User: The target is an AsnC family protein from Microbacteriaceae: MEKITASGERPRGTLEQLAETAAARRELEREESTLVRRARMEGFAWQAIADALGVSRQAVHKKHGKR

The starting design is a 92-residue minibinder: MSPEELLQKSLRELREKLRPFVAREIEAAKRKGRPSEDEFYENAGSFIEAEVRAIAEATGFSFDEVWDRASPHNKEAVARFRKFKREFDAAQ

In silico complex, binder last:
């Protein structure tokens, strides 16, 4: 979030920026999984969840389906 | 017993377990004085997932098949907590 660095002339390196992006994506992925679980508890079919996420039913089931 | 008979028995048992589970969640929310649907979904979701997984393993049905068959009970549990929360909030 907010950085505590001494330098305004040395931006974060490219790998640090990639790491931050990956962390943000993992956070969003956790939130998505939480919301998919809630939708399933409310009785929504996989197709409805897929429509909300803008992906195919197969993609959402592969990613969030349980065995 | 057949897998279908075991499934039906297990789903009845799940429904019976859900009633006291929701009652305990309501009791905890009253003690906190701040009912939260987010906390309920997290706790109930974890509880139901574990029960459904055990049923699927015992019966040979898939997780999704068992989950879909349990869906009326899950929706009832959610509705009960939401009704409690509405009543609690209205009394404030």
């Amino acid at each position: 979030m907010e950085k505590i660095t001494a330098s305004g002339e040395r931006p974060r390196g490219t790998l640090e920026q990639l790491a931050e992006t990956a962390a943000a994506r993992r956070e969003l992925e956790r939130e998505e999984s939480t919301l998919v679980r809630r939708a399933r508890m409310e009785g929504f079919a996989w197709q409805a969840i897929a429509d909300a996420l803008g992906v195919s039913r197969q993609a959402v089931h592969k990613k969030h389906g349980k065995r | 017993m057949s897998p279908e008979e075991l499934l039906q028995k297990s789903l009845r048992e799940l429904r019976e377990k859900l009633r006291p589970f929701v009652a305990r969640e309501i009791e905890a929310a009253k003690r906190k004085g701040r009912p939260s649907e987010d906390e309920f979904y997290e706790n109930a979701g974890s509880f139901i997932e574990a029960e459904v997984r055990a049923i699927a393993e015992a019966t040979g049905f898939s997780f999704d098949e068992v989950w879909d068959r349990a869906s009326p009970h899950n929706k009832e549990a959610v509705a009960r907590f939401r009704k409690f929360k509405r009543e609690f909030d209205a009394a404030q």

Where do they meet?

Advisor: All structures and binding effects here come from computation, not measurement. The binder's second and third helices face a helical stretch of the target bearing Arg37, Arg38, Arg40, Met41 and Glu42, and also reach its Trp46, His61 and loop residues Lys66 and Arg67. Each trial makes substitutions in the best binder so far, the incumbent, and is judged against it.

User: What would you expect Trp67Phe/Ser71Thr to do to binding strength, if anything?

Advisor: Probably nothing, so the start remains the incumbent. Binder Trp67 lies against target Arg40 and Met41 and hydrogen-bonds to the Arg40 backbone; phenylalanine keeps only the Arg40 packing. Position 71 grazes target Gly43 either way. New contacts, including a salt bridge from binder Glu49 to target Lys66, may compensate.

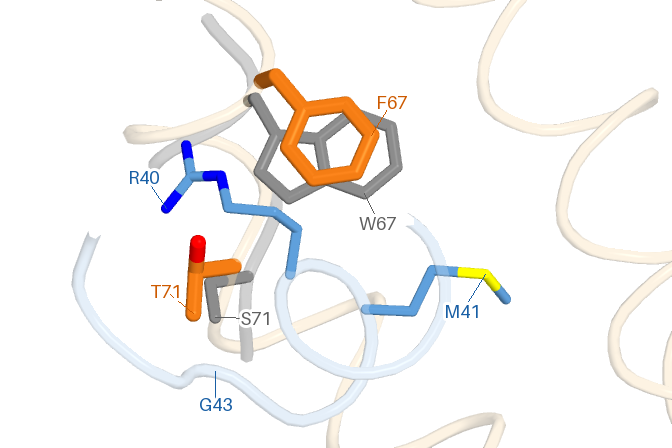
Trp67Phe/Ser71Thr beside target Arg40, Met41 and Gly43, with old side chains gray, new ones orange and target residues blue. These views use one predicted model apiece and draw its polar contacts as dashes; some don't hold up in repeat predictions, and the text doesn't count them.

User: What is the expected affinity change for Ser46Lys/Ile48Ala/Arg53Glu/Asp64Ile?

Advisor: A large predicted decrease, with no reliable binding arrangement. Isoleucine cannot make binder Asp64's hydrogen bonds to target Trp46 and His61. That may contribute, but the four substitutions cannot be separated.

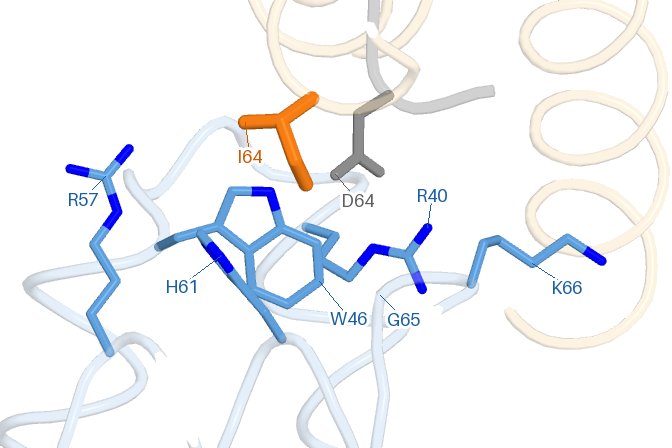
Asp64Ile among target Arg40, Trp46, Arg57, His61, Gly65 and Lys66.

User: Characterise the effect of Asp64Asn on binding.

Advisor: Neutral: predicted binding is essentially unaltered. Asparagine keeps the hydrogen bond to target His61 and trades the one to Trp46 for another to the Lys66 backbone. A polar group seems sufficient here, even without a charge.

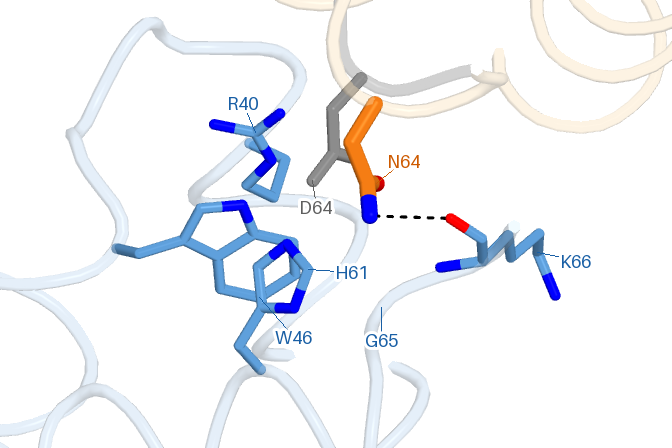
Asp64Asn among target Arg40, Trp46, His61, Gly65 and Lys66.

User: Does Tyr41Phe/Glu42Ile/Phe63Ile/Lys75Gly make the binder stickier?

Advisor: No, about equally sticky in the prediction. Binder Phe41 retains tyrosine's packing against target Arg38, Met41 and Glu42, without the hydrogen bond. Ile63 largely lets go of the target's Lys66 and Arg67, and Gly75 of its Glu42. A new salt bridge from binder Glu49 to target Arg67 may help offset this.

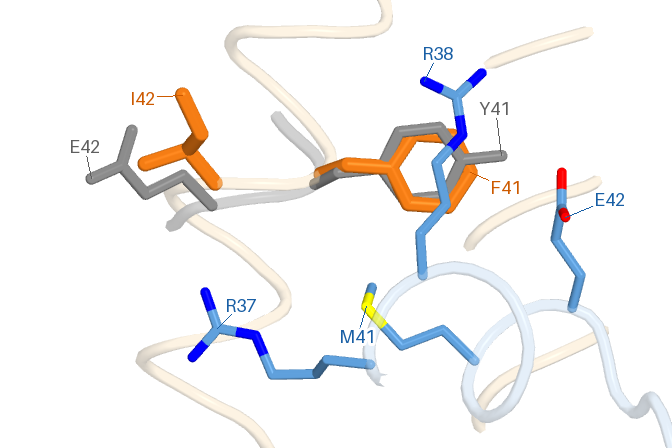
Tyr41Phe/Glu42Ile beside target Arg37, Arg38, Met41 and Glu42.

User: What would you expect from Glu49Arg/Asn74Glu/Lys75Arg/Arg82Val?

Advisor: Probably much weaker binding, and no convincing complex emerges. Binder Glu49 and Arg82 form salt bridges with target Arg37 and Glu42 respectively, and neither replacement can do so. Arg49 would also bring positive charge to a positive patch, though no single cause is isolated.

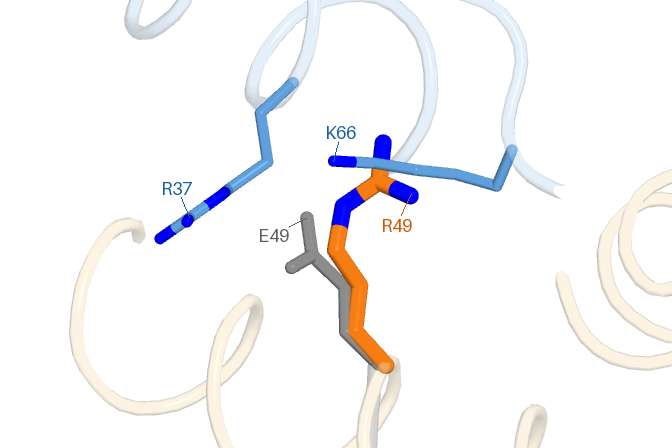
Glu49Arg laid onto the incumbent's pose, near target Arg37 and Lys66.

User: How should affinity change with Tyr41Leu/Ile48Thr/Phe63Met/Asp68Asn?

Advisor: It is predicted to fall sharply, leaving the binder's placement uncertain. The binder gives up two aromatic rings that rest on the target, plus the charge pairing its Asp68 with target Arg40. Any of these losses could matter.

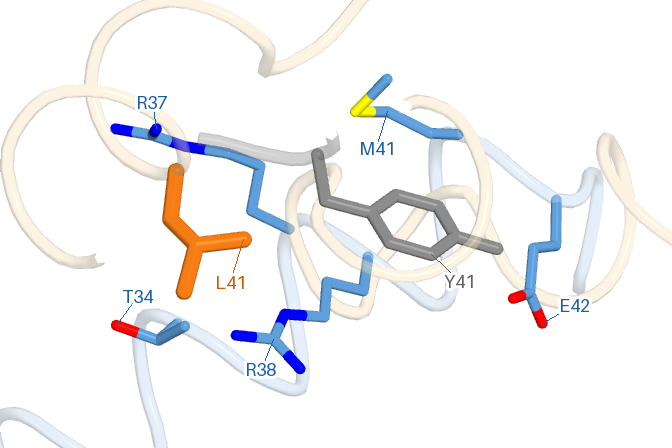
Tyr41Leu laid onto the incumbent's pose, near target Thr34, Arg37, Arg38, Met41 and Glu42.

User: Characterise the effect of Glu49Asp.

Advisor: Unfavourable: predicted binding suffers. Binder Glu49 lies along target Arg37 and forms a salt bridge with it. Aspartate keeps the charge but is one carbon shorter, so it may reach poorly in this design. With no dependable structure, that remains an inference.

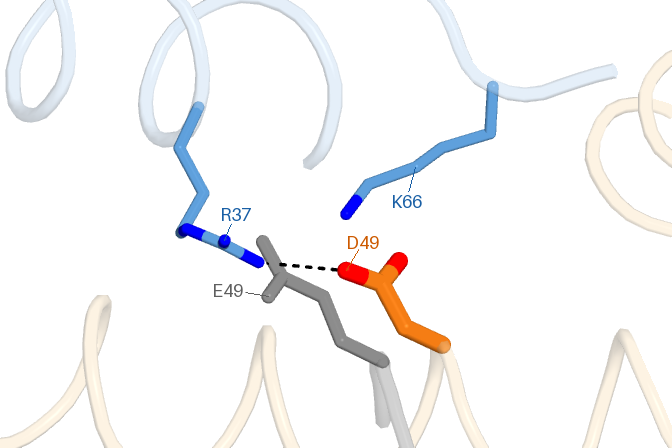
Glu49Asp beside target Arg37 and Lys66.

User: Is Tyr41Glu/Trp67Tyr/Lys75Gln/Arg82Leu stickier?

Advisor: No, it is predicted to be far less sticky, with no clear docking position. Binder Tyr41, Lys75 and Arg82 all contact target Glu42. Removing both positive charges and adding a negative one plausibly disfavours that patch, while replacing binder Trp67 may cost further packing.

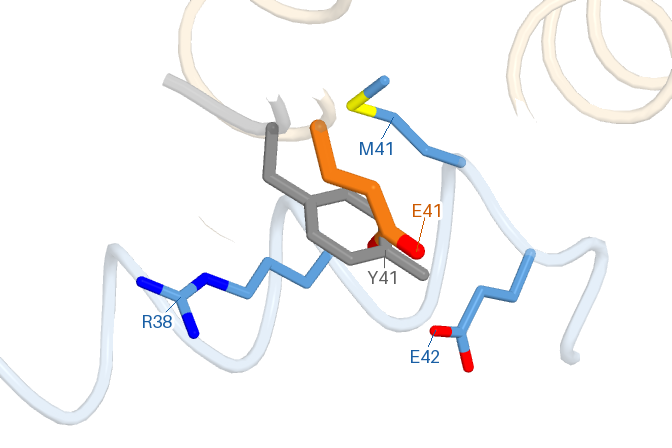
Tyr41Glu laid onto the incumbent's pose, near target Arg38, Met41 and Glu42.

User: What would Tyr41Arg/Glu42Asp/Gly45Gln/Phe63Tyr do to binding strength?

Advisor: Probably weaken it greatly; the prediction settles on no trustworthy arrangement. Arginine would replace the binder's ring at 41 with a positive charge beside target Arg38. Binder Gly45 only skims target Arg37 and Met41, and glutamine's effect there cannot be disentangled from the rest.

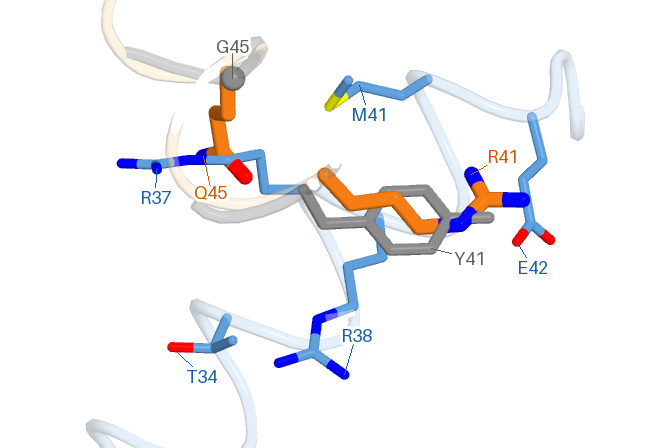
Tyr41Arg/Gly45Gln laid onto the incumbent's pose, near target Thr34, Arg37, Arg38, Met41 and Glu42.

User: What affinity change is expected for Tyr41His?

Advisor: A large computed decrease, without a reliable complex. Histidine is aromatic too, but smaller and more polar. It probably covers target Met41 and the hydrocarbon stems of Arg38 and Glu42 less well than a six-membered carbon ring.

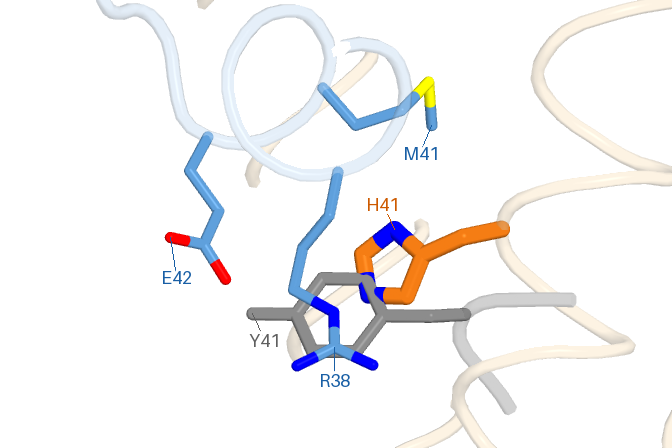
Tyr41His beside target Arg38, Met41 and Glu42.

User: How would you characterise Asp68Leu?

Advisor: Strongly unfavourable: predicted binding suffers badly, and the binder cannot be placed with confidence. Leucine has a similar branched shape but no charge to pair with target Arg40. As the only substitution, it suggests that this salt bridge is an important anchor.

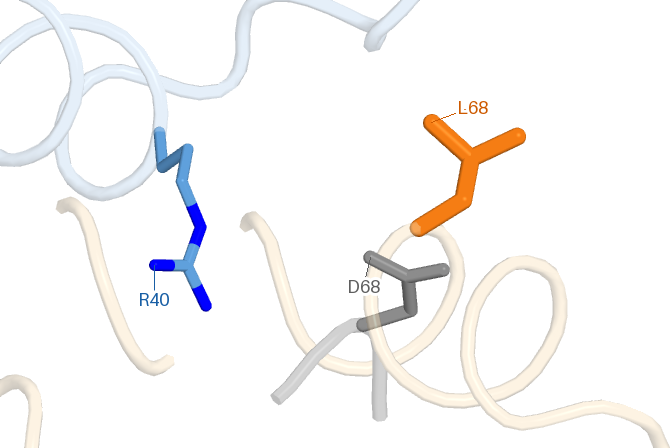
Asp68Leu beside target Arg40.

User: Does Asp38Phe make it stickier?

Advisor: No, about equally sticky as modelled. The binder loses a salt bridge to target Arg38, while the new ring leans on target Thr34 and binder Val78 meets target Met41. This bridge appears replaceable by packing, but the start remains the incumbent.

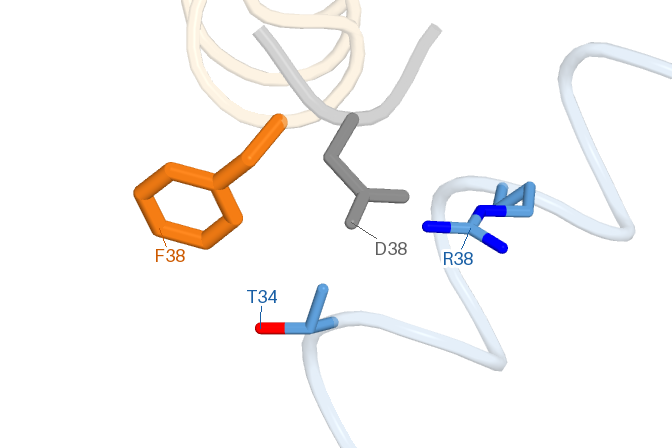
Asp38Phe beside target Thr34 and Arg38.

User: What would you expect Tyr41Phe/Lys75Arg to do?

Advisor: Probably strengthen binding, and this variant becomes the incumbent. Binder Phe41 still covers target Arg38, Met41 and Glu42, so tyrosine's hydrogen bond to that glutamate appears dispensable. Binder Arg75 keeps contact with target Glu42 and extends to Gly43. Neither substitution can take the credit alone.

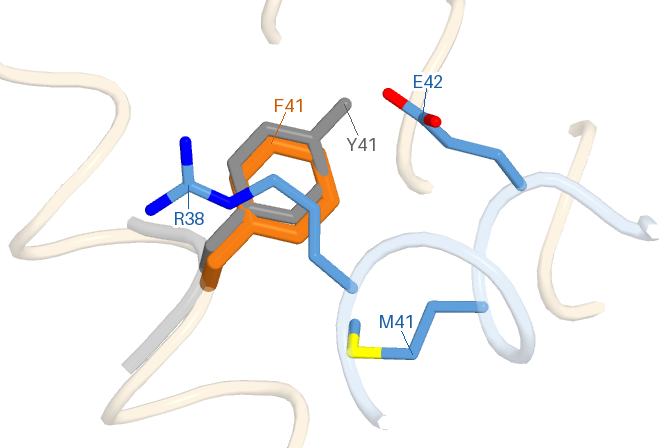
Tyr41Phe beside target Arg38, Met41 and Glu42.

User: What is the expected affinity change on adding Phe63Glu?

Advisor: A predicted decrease. Glutamate still touches target Lys66 but loses the ring's contact with Arg67. Binder Trp67 also loses its hydrogen bond to the target's Arg40 backbone, although binder Asp64 gains a salt bridge to that arginine. Positive neighbours apparently do not guarantee that an acid will fit.

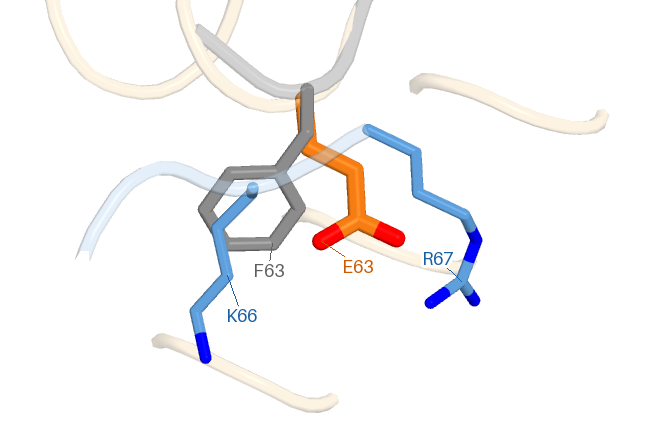
Phe63Glu beside target Lys66 and Arg67.

User: Characterise the effect of Asp38Met/Ser46Tyr/Phe63Trp/Asn74Asp.

Advisor: Very unfavourable: computed binding suffers greatly, with no well-defined complex. The salt bridge to target Arg38 is removed, but Asp38Phe tolerates that loss. Extra bulk at binder positions 46 and 63, or a charge near target Met41, might contribute; the contacts do not settle it.

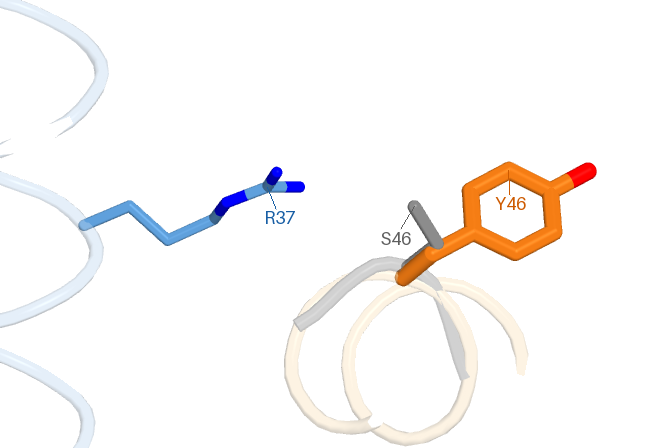
Ser46Tyr laid onto the incumbent's pose, near target Arg37.

User: Does Glu42Tyr/Trp67Gly make the binder stickier?

Advisor: No, far less sticky by prediction, and its placement is unresolved. In the incumbent, binder Glu42 forms a salt bridge with target Arg37, which tyrosine cannot keep. Glycine removes the whole side chain covering target Arg40 and Met41, and tends to loosen helices. Either substitution could be responsible.

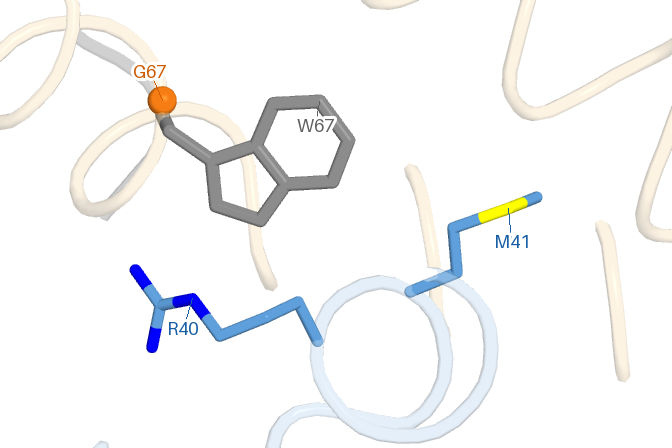
Trp67Gly laid onto the incumbent's pose, near target Arg40 and Met41.

User: What would you expect Gly45Tyr to do, if anything?

Advisor: Probably strengthen binding, so it joins the incumbent. Where glycine hardly reaches the target, tyrosine lies against its Arg37 and Met41, and binder Ile48 now meets that methionine too. Binder Glu49 switches its salt bridge from target Arg37 to Lys66. The ring seems to fill unused space, and replacing glycine may also steady the helix.

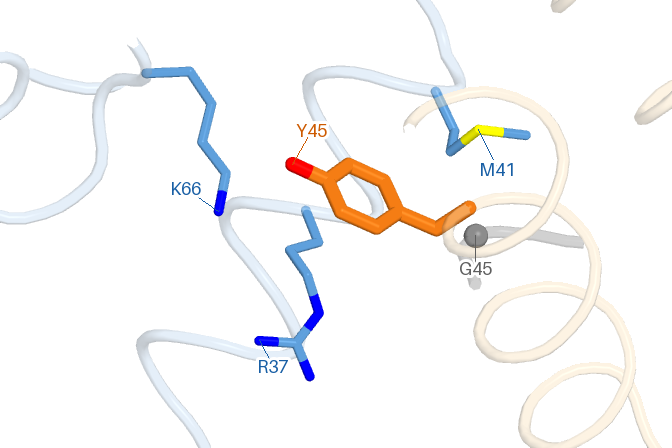
Gly45Tyr beside target Arg37, Met41 and Lys66.

User: What is the expected affinity change for Ile48Val/Glu49Ala/Arg53Ser/Arg75Lys?

Advisor: A predicted increase, and all four are kept. Binder Val48 still touches target Met41, now joined by binder Asn74, and the restored Lys75 contacts target Glu42 and Gly43. Ala49 gives up the bridge to target Lys66, while position 53 has no consistent contact before or after. Removing binder Arg53 may ease repulsion from this positive site, but the contacts do not clearly explain the gain.

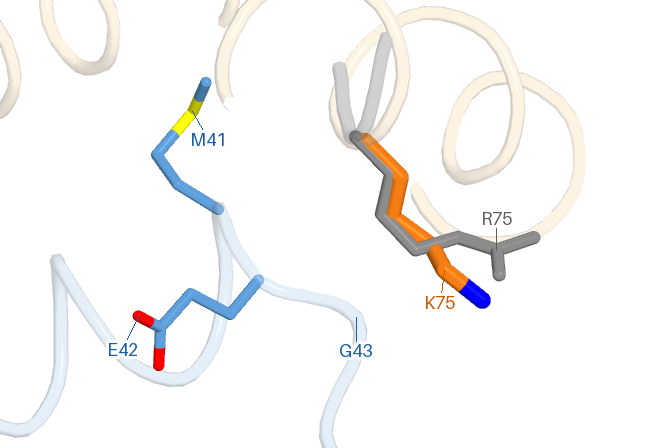
Arg75Lys beside target Met41, Glu42 and Gly43.

User: Which design is best overall?

Advisor: This incumbent, predicted to bind far better than the start and with a confidently modelled interface: MSPEELLQKSLRELREKLRPFVAREIEAAKRKGRPSEDEFFENAYSFVAAEVSAIAEATGFSFDEVWDRASPHNKEAVARFRKFKREFDAAQ

It carries Tyr41Phe/Gly45Tyr/Ile48Val/Glu49Ala/Arg53Ser, with position 75 back at lysine.

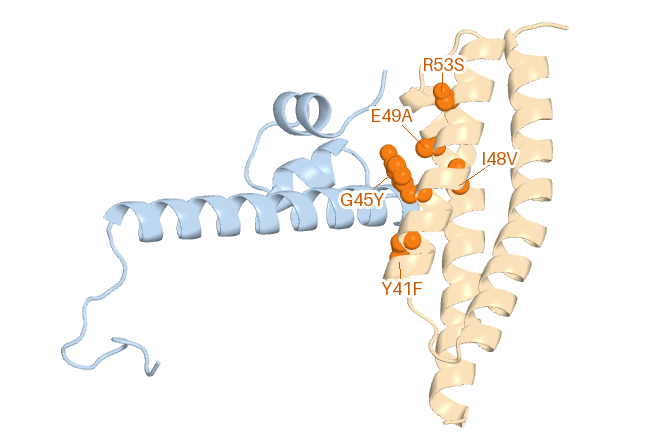
The final complex, with the target pale blue, the binder pale orange and side chains differing from the start as orange spheres.

User: What does this target want from a binder?

Advisor: The predictions favour hydrophobic cover over target Met41 and the neighbouring arginine stems. Binder Phe41, Tyr45 and Trp67 supply the rings, with Val48, Asn74 and Val78 also touching the methionine. Position 41 suits phenylalanine or tyrosine, position 45 prefers tyrosine to glycine, and position 67 accepts phenylalanine in one paired trial.

Around that core, they favour complementary charges. Binder Asp68 paired with target Arg40 has the clearest support. The binder's Asp38, Glu42 and Arg82 pair with the target's Arg38, Arg37 and Glu42 respectively, though the first pairing is replaceable. Binder position 64 suits aspartate or asparagine, hydrogen-bonding to target His61, and position 75 suits lysine or arginine. Position 49 depends on context: glutamate beats aspartate in the starting design, yet alanine is accepted, alongside other substitutions, once binder Tyr45 covers target Arg37.

The predictions argue most directly against histidine at binder position 41, leucine at 68, and glutamate in place of the phenylalanine at 63. Combined substitutions also caution, less conclusively, against leucine or charged residues at 41, arginine at 49, isoleucine at 64, glycine at 67 and losing the positive charge at 82.